# Fitting a minibinder to a HEPN domain

A phenylalanine sits amid leucines and arginines on a helical face of the Apea-like HEPN domain-containing protein from Actinoplanes italicus. Our 88-residue minibinder lays a loop and three helices against that face. All structures and binding effects here are computed, not measured.

Target: MPQSSFDKLRRAIREQMVPPEHQEWFTNVMAHANDFDLDRRLNDLVAELGSLASFLVGGDTAMWVKAVKKARNNLTHLDDNRQSFDGSDLYWLADSLFQVTRLCLLMRTGLAADRLPKIVKHIYGWSDIGKLERAVERIAGQPI

Starting binder: QDFGFDARAYPANGKESFIPLILALLDLLDVLIETVDPDDTEASYNAMMAKIDELIDKFRANGGSEAAINLLEALKENLKEFYDEYKR

Backbone model:
């Protein structure tokens, strides 16, 4: 389920169906209930790029997916781990996520797959895959 | 075409400066998954453009980063450029 739809549903259930004395409990229990769907969505997105994906997400797709999930979960204010994620690490992760998303959007709007290598080469030339891979390791490798 | 983030336009005065953009990108991901007809390029284009407009409106309403808004607007222009080329 899309996270915005999940959040709307979660709030509606809480407000209309969860007794006031249990609302904090419900919020805490449901905070991460949509995580399996995000994992699947991110893997599907990377899979659309095929062998070119590693130029954008690094050599370990699973660790990149884990880093994105941890960054998203840190944004829910459930854990005080903002000090574990450096701003430059989040920059490289956000840039990588942006480029992957943009290329998938372009393919859905008519970009031929045989044009992808040239576009990915251009992005790779402006990026720093080593900094991305270290950022991914730091974010995904932290206990949380 | 350089769509990378500009550090001057998205200052890292705290790790939270990229948080709203990551959330916006994850919301945009939902459109990619929820596209009903992957063979209808025009419907896909319109859905993506509408979602990006929604995200821009959310950033403006909540006092979001001007850099994030500019990046999303540049994304719209990039999508339009390729879609116009596709249409011929």
């Amino acid at each position: 389920m899309p996270q915005s739809s999940f959040d709307k549903l979660r709030r509606a259930i809480r407000e209309q169906m969860v007794p006031p004395e249990h609302q904090e409990w419900f919020t805490n229990v449901m905070a991460h209930a949509n995580d399996f769907d995000l994992d699947r969505r991110l893997n599907d997105l990377v899979a659309e790029l095929g062998s070119l994906a590693s130029f954008l997400v690094g050599g370990d797709t699973a660790m990149w997916v884990k880093a994105v999930k941890k960054a998203r979960n840190n944004l829910t204010h459930l854990d005080d781990n903002r000090q574990s994620f450096d701003g430059s690490d989040l920059y490289w992760l956000a840039d990588s996520l942006f480029q992957v998303t943009r290329l998938c959007l372009l393919m859905r709007t008519g970009l031929a797959a045989d044009r992808l290598p040239k576009i990915v080469k251009h992005i790779y030339g402006w990026s720093d895959i080593g900094k991305l891979e270290r950022a991914v390791e730091r974010i995904a490798g932290q206990p949380i | 075409q350089d769509f990378g983030f500009d550090a001057r336009a998205y200052p890292a005065n705290g790790k939270e400066s990229f948080i709203p953009l990551i959330l916006a990108l994850l919301d945009l991901l939902d459109v990619l998954i929820e596209t009903v007809d992957p063979d209808d390029t025009e419907a896909s284009y319109n859905a993506m453009m509408a979602k990006i407009d929604e995200l821009i409106d959310k950033f403006r309403a909540n006092g979001g980063s001007e850099a994030a808004i500019n990046l999303l607007e540049a994304l719209k222009e990039n999508l339009k450029e390729f879609y116009d080329e596709y249409k011929r």

Swaps always refer to the binder. Each mutant is built on and compared with the baseline, the best design so far.

## The opening loop and helix 1

Does E16G/I19F improve, impair or maintain binding? Prediction: it likely impairs it. Loop position 16 makes no lasting contact either way. In helix 1, F19 keeps isoleucine's contact with target L75 and adds target F85 and L90, so the contacts don't explain the decline.

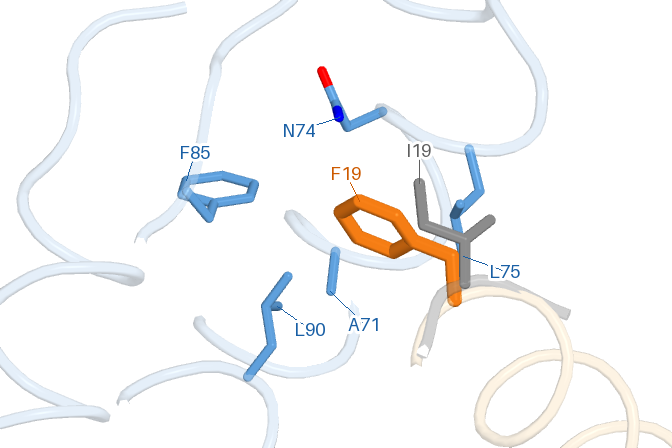
I19F near target L75, F85 and L90, with the old side chain gray, the new one orange and target residues blue. Each close-up shows one of several predicted models, with close polar atoms joined by dashes; the text goes by what most predictions agree on, which may be fewer bonds.

Would F5L/F18G bind less well than the baseline? Prediction: yes, less well. Binder F5 lies against target Y91, A94 and D95, while leucine meets target R102 instead. Glycine at 18 gives up target L90 and Y91. Losing both rings probably leaves this patch poorly covered.

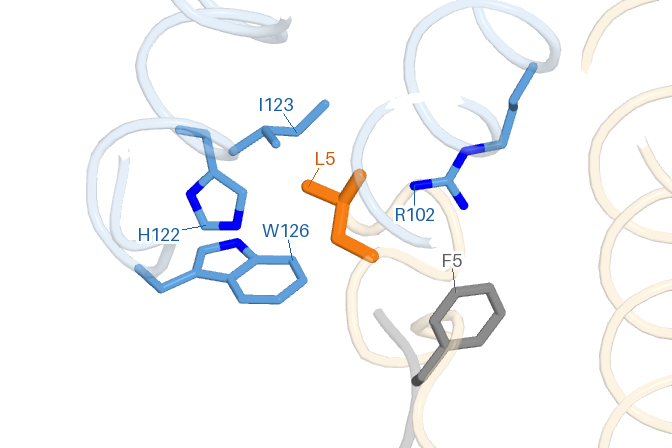
F5L with target R102, H122, I123 and W126.

Is L29Y/T41R likely to harm binding? Prediction: no, it is likely beneficial, and becomes the baseline. As the binder resettles, Y29 keeps target L45, trades L42 for C104 and L105, and hydrogen-bonds to target E48. In helix 2, binder R41 leaves target T109 to bond with the backbone of target M107. Either new polar link could help.

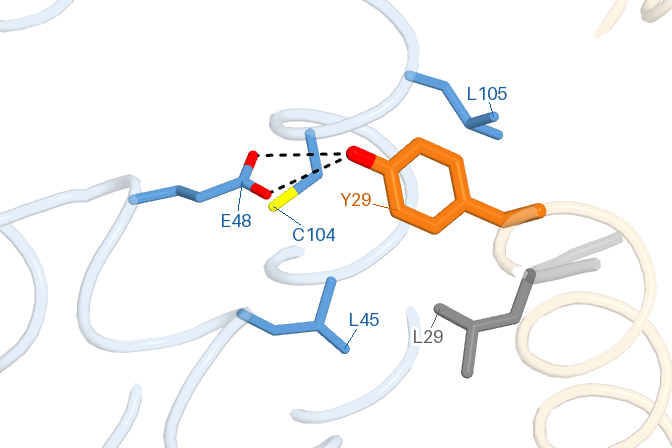
L29Y with target L45, E48, C104 and L105.

Does Y10L/N78Q at least match the baseline? Prediction: yes, it surpasses it, and both swaps carry forward. Binder Y10 has no stable partner, but L10 nestles against target Y91, A94, D95 and F98, with backbone hydrogen bonds to Y91 and D95. In helix 3, Q78 keeps asparagine's bond to target R102 and also reaches L106. Binder F5 gains target L103, L106 and I119, suggesting a better-seated loop.

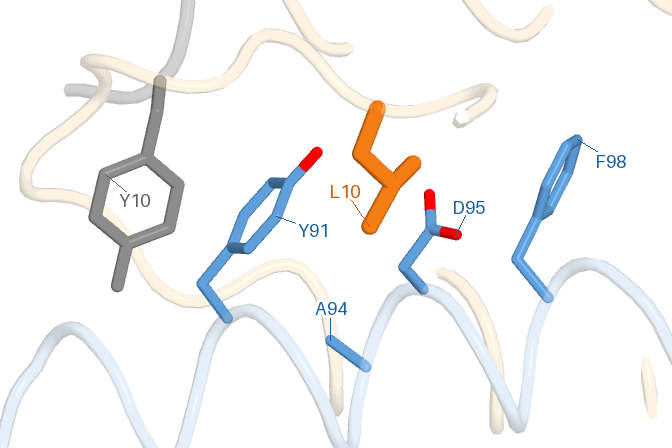
Y10L with target Y91, A94, D95 and F98.

## Around the target's arginines

Is F5G/S44R favourable or unfavourable for binding? Prediction: strongly unfavourable. Glycine abandons the ring's contacts with target R102, L103, L106, I119 and I123. In helix 2, serine's hydrogen bond to target R108 gives way to two positive charges side by side. Lost burial and repulsion are both plausible costs.

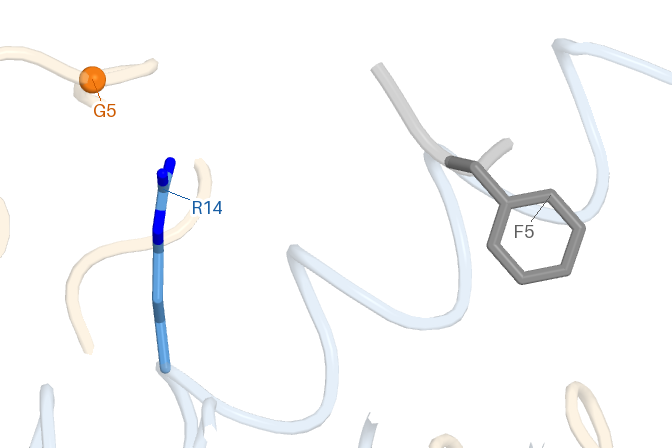
F5G with target R14.

Is F3Y/Q78I harmful or helpful to the complex? Prediction: very harmful. Binder F3 only grazes target R115, and tyrosine finds no partner. I78 retains target L106 but cannot hydrogen-bond to R102, which may be the greater loss.

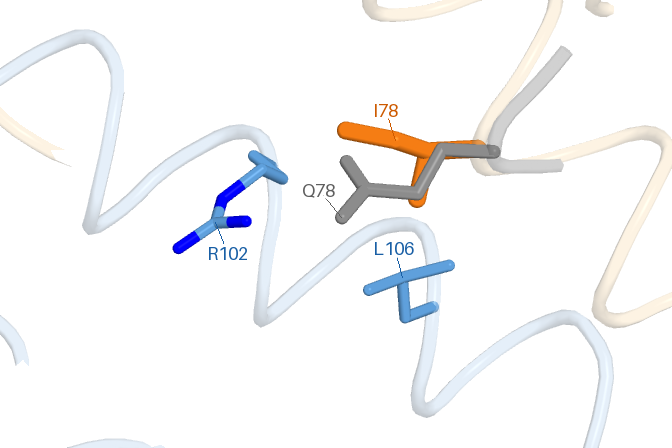
Q78I with target R102 and L106.

Does F18Y/Y29V/Y86A improve, impair or maintain binding? Prediction: it likely maintains it, and the baseline stays. V29 retains only target L45, losing the E48 bond, while Y18 goes from brushing target A94 to contacting L90 and Y91. Alanine at 86 meets target G110 as tyrosine does. Gains may offset losses, but binder Y29 looks replaceable.

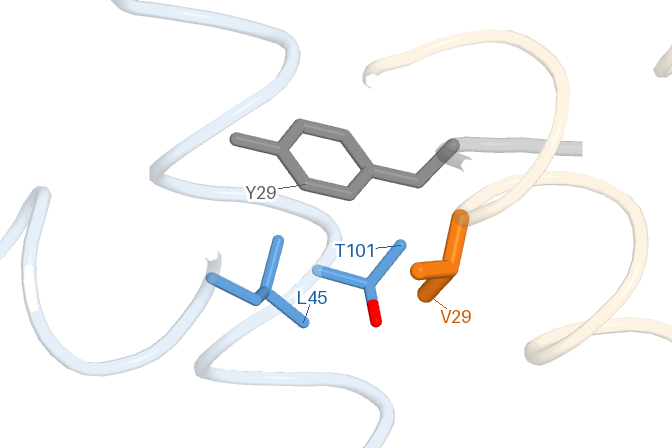
Y29V with target L45 and T101.

## Along helix 1 and back to the loop

Would L25F/D27E bind less well than the baseline? Prediction: yes, less well. Binder L25 rests on target F98, and binder D27 forms a salt bridge with target R41. Both replacements lose contact. Although the chemistry is similar, these spots seem sensitive to size and reach.

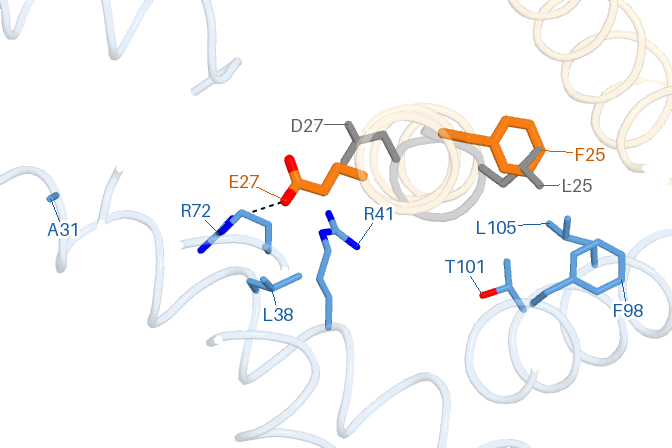
L25F and D27E with target L38, R41, R72, F98, T101 and L105.

Is L26G/F59H likely to harm binding? Prediction: yes, badly. Position 59, in helix 2, stays clear of the target. Glycine at 26 surrenders leucine's contact with target L45 and only skims target R41. The binder moves, and its L10 loses the backbone bond to target Y91. Glycine may both leave a gap and loosen the helix.

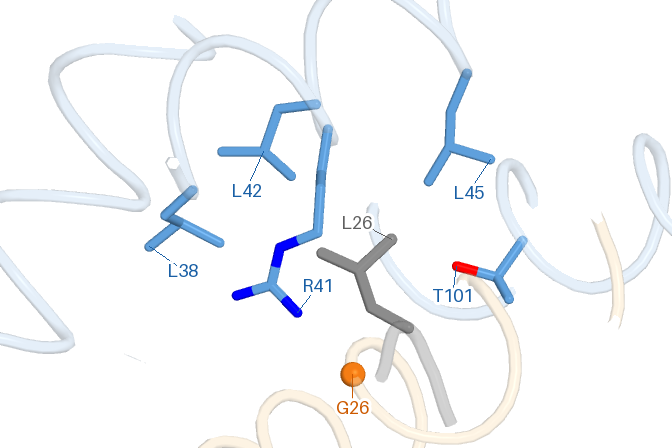
L26G with target L38, R41, L42, L45 and T101.

Does L10F/I19L at least match the baseline? Prediction: no, it falls short. F10 still touches target Y91, A94 and D95 but loses F98 and the backbone bonds. L19 keeps target L75, exchanging L93 and A94 for A71 and L90. Since tyrosine also lacks those bonds at 10, a ring may seat the loop poorly.

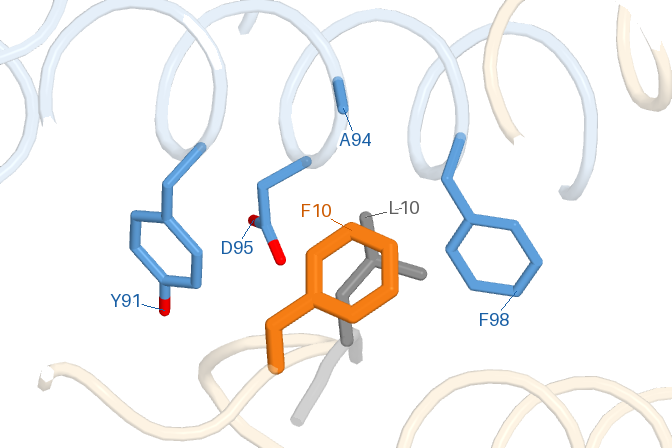
L10F with target Y91, A94, D95 and F98.

Is A12L/L32Q favourable or unfavourable for binding? Prediction: strongly unfavourable. Leucine at loop position 12 firms up alanine's faint contact with target Y91, yet binder A9 loses its backbone bond to target D95. Q32 loses leucine's backbone bond to target R108. Loop crowding or added polarity at 32 could be responsible.

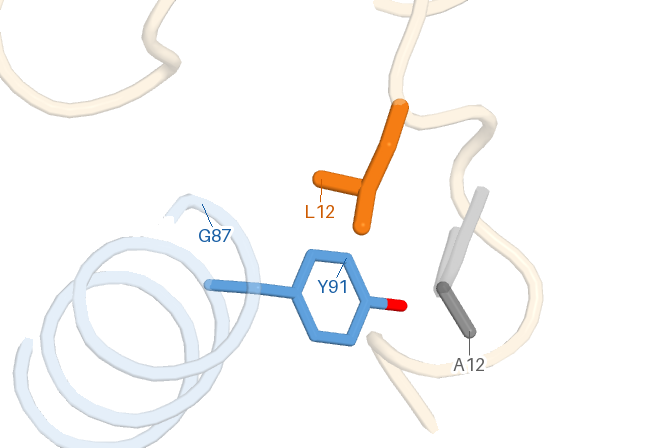
A12L with target G87 and Y91.

Is F5W/L23W harmful or helpful to the complex? Prediction: harmful. W5 keeps most of phenylalanine's partners but loses target I123. W23 gives up target L97, spreads across target Q3, R72, L75 and T76, and bonds to R72's backbone. The extra bulk may displace the binder, whose L10 slips off target F98.

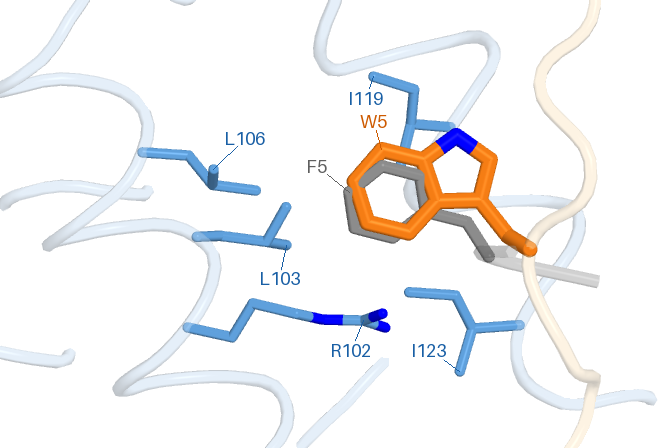
F5W with target R102, L103, L106, I119 and I123.

## Helices 2 and 3 and their neighbours

Does M48Y/L75G improve, impair or maintain binding? Prediction: it likely maintains it, and neither swap is kept. Y48 holds target L105 and trades T109 for a hydrogen bond to target T101. Binder G75 only brushes target F98 and R102, where leucine rests firmly on R102. The changes may cancel.

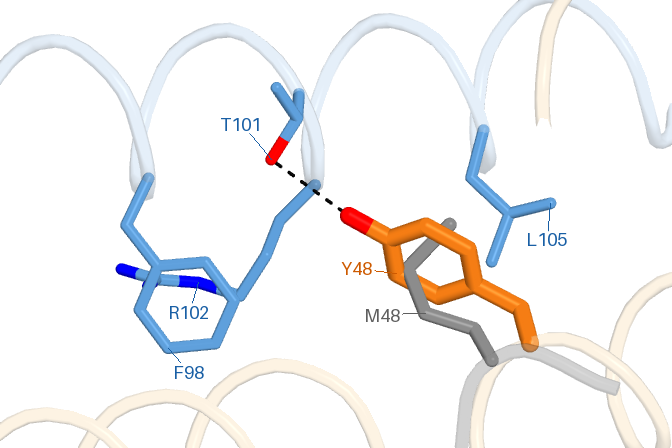
M48Y with target F98, T101, R102 and L105.

Would L32M/S44F/Q78N bind less well than the baseline? Prediction: no, about as well, so the baseline stands. Positions 32 and 44 lose their hydrogen bonds to target R108, but F44 leans against it and binder Y29 bonds to it instead. N78 loses target L106 while preserving the R102 bond, suggesting either amide can serve.

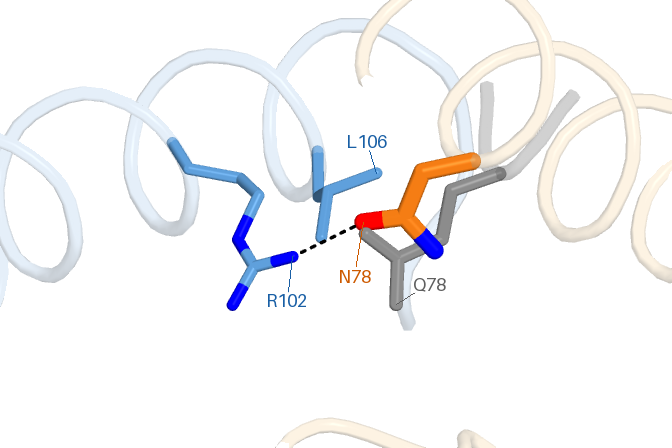
Q78N with target R102 and L106.

Is L32M/L79A/F82A likely to harm binding? Prediction: no, it is likely beneficial, and becomes the baseline. Here M32 keeps the backbone bond to target R108 and also lies against it. A79 withdraws from target L105 and only grazes L106 and T109; A82 keeps target L111 and trades L106 for G110. Trimming helix 3 may make room for binder F5, which leaves target L103 and I123, reaches L111 and R115, and bonds through its backbone to R102.

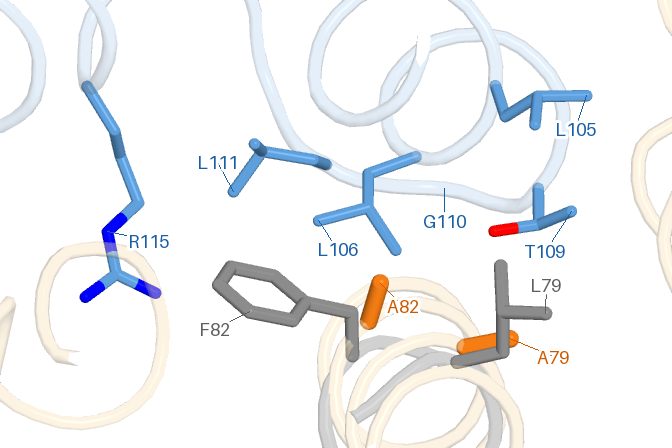
F82A and L79A with target L105, L106, T109, G110, L111 and R115.

## The loop tip and central helix

Does F3H/I22M at least match the baseline? Prediction: yes, it matches it, without replacing it. Neither residue at 3 holds the target, and methionine at 22 meets target A94, L97 and F98 just as isoleucine does. That patch appears to accept either greasy chain.

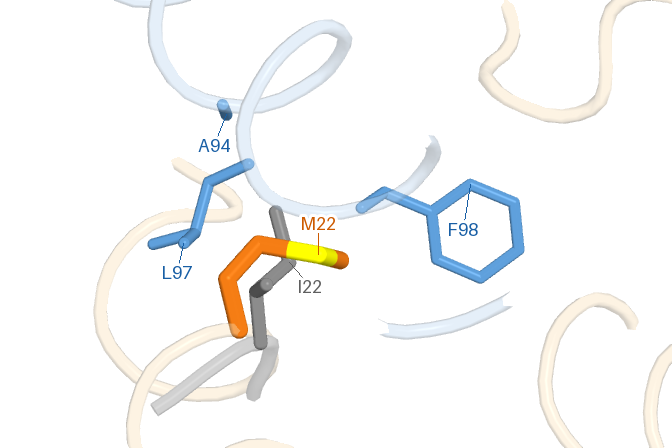
I22M with target A94, L97 and F98.

## What this target wants

The best design carries Y10L/L29Y/L32M/T41R/N78Q/L79A/F82A. Its interface is modelled with confidence, and it is predicted to bind far better than the start.

Final binder: QDFGFDARALPANGKESFIPLILALLDLYDVMIETVDPDDREASYNAMMAKIDELIDKFRANGGSEAAINLLEALKEQAKEAYDEYKR

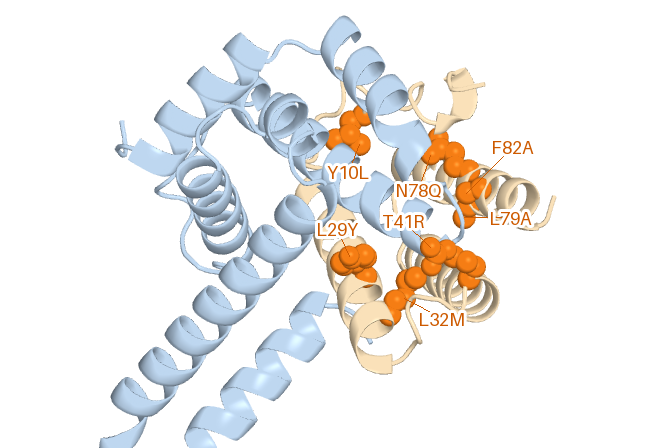
The final complex, with the target pale blue, the binder pale orange and side chains changed from the start as orange spheres.

Swaps always come in groups, so each position's preference is an inference. In the binder's loop, the predictions favor phenylalanine at 5, against target L106, L111 and I119, and leucine at 10, with its backbone bonded to target Y91 and D95. Along helix 1 they favor aliphatic residues at 19, 22, 25 and 26, covering target L45, L75, A94, L97 and F98, plus leucine or methionine at 32.

For the target's arginines, they favor binder D27 opposite R41 and an amide at binder position 78 opposite R102. Alanines at binder positions 79 and 82 suit the model when combined with M32.

They disfavor glycine at binder positions 5, 18 and 26, aromatic rings at 10, 19 and 25, tryptophan at 5 and 23, and a positive charge at 44 beside target R108.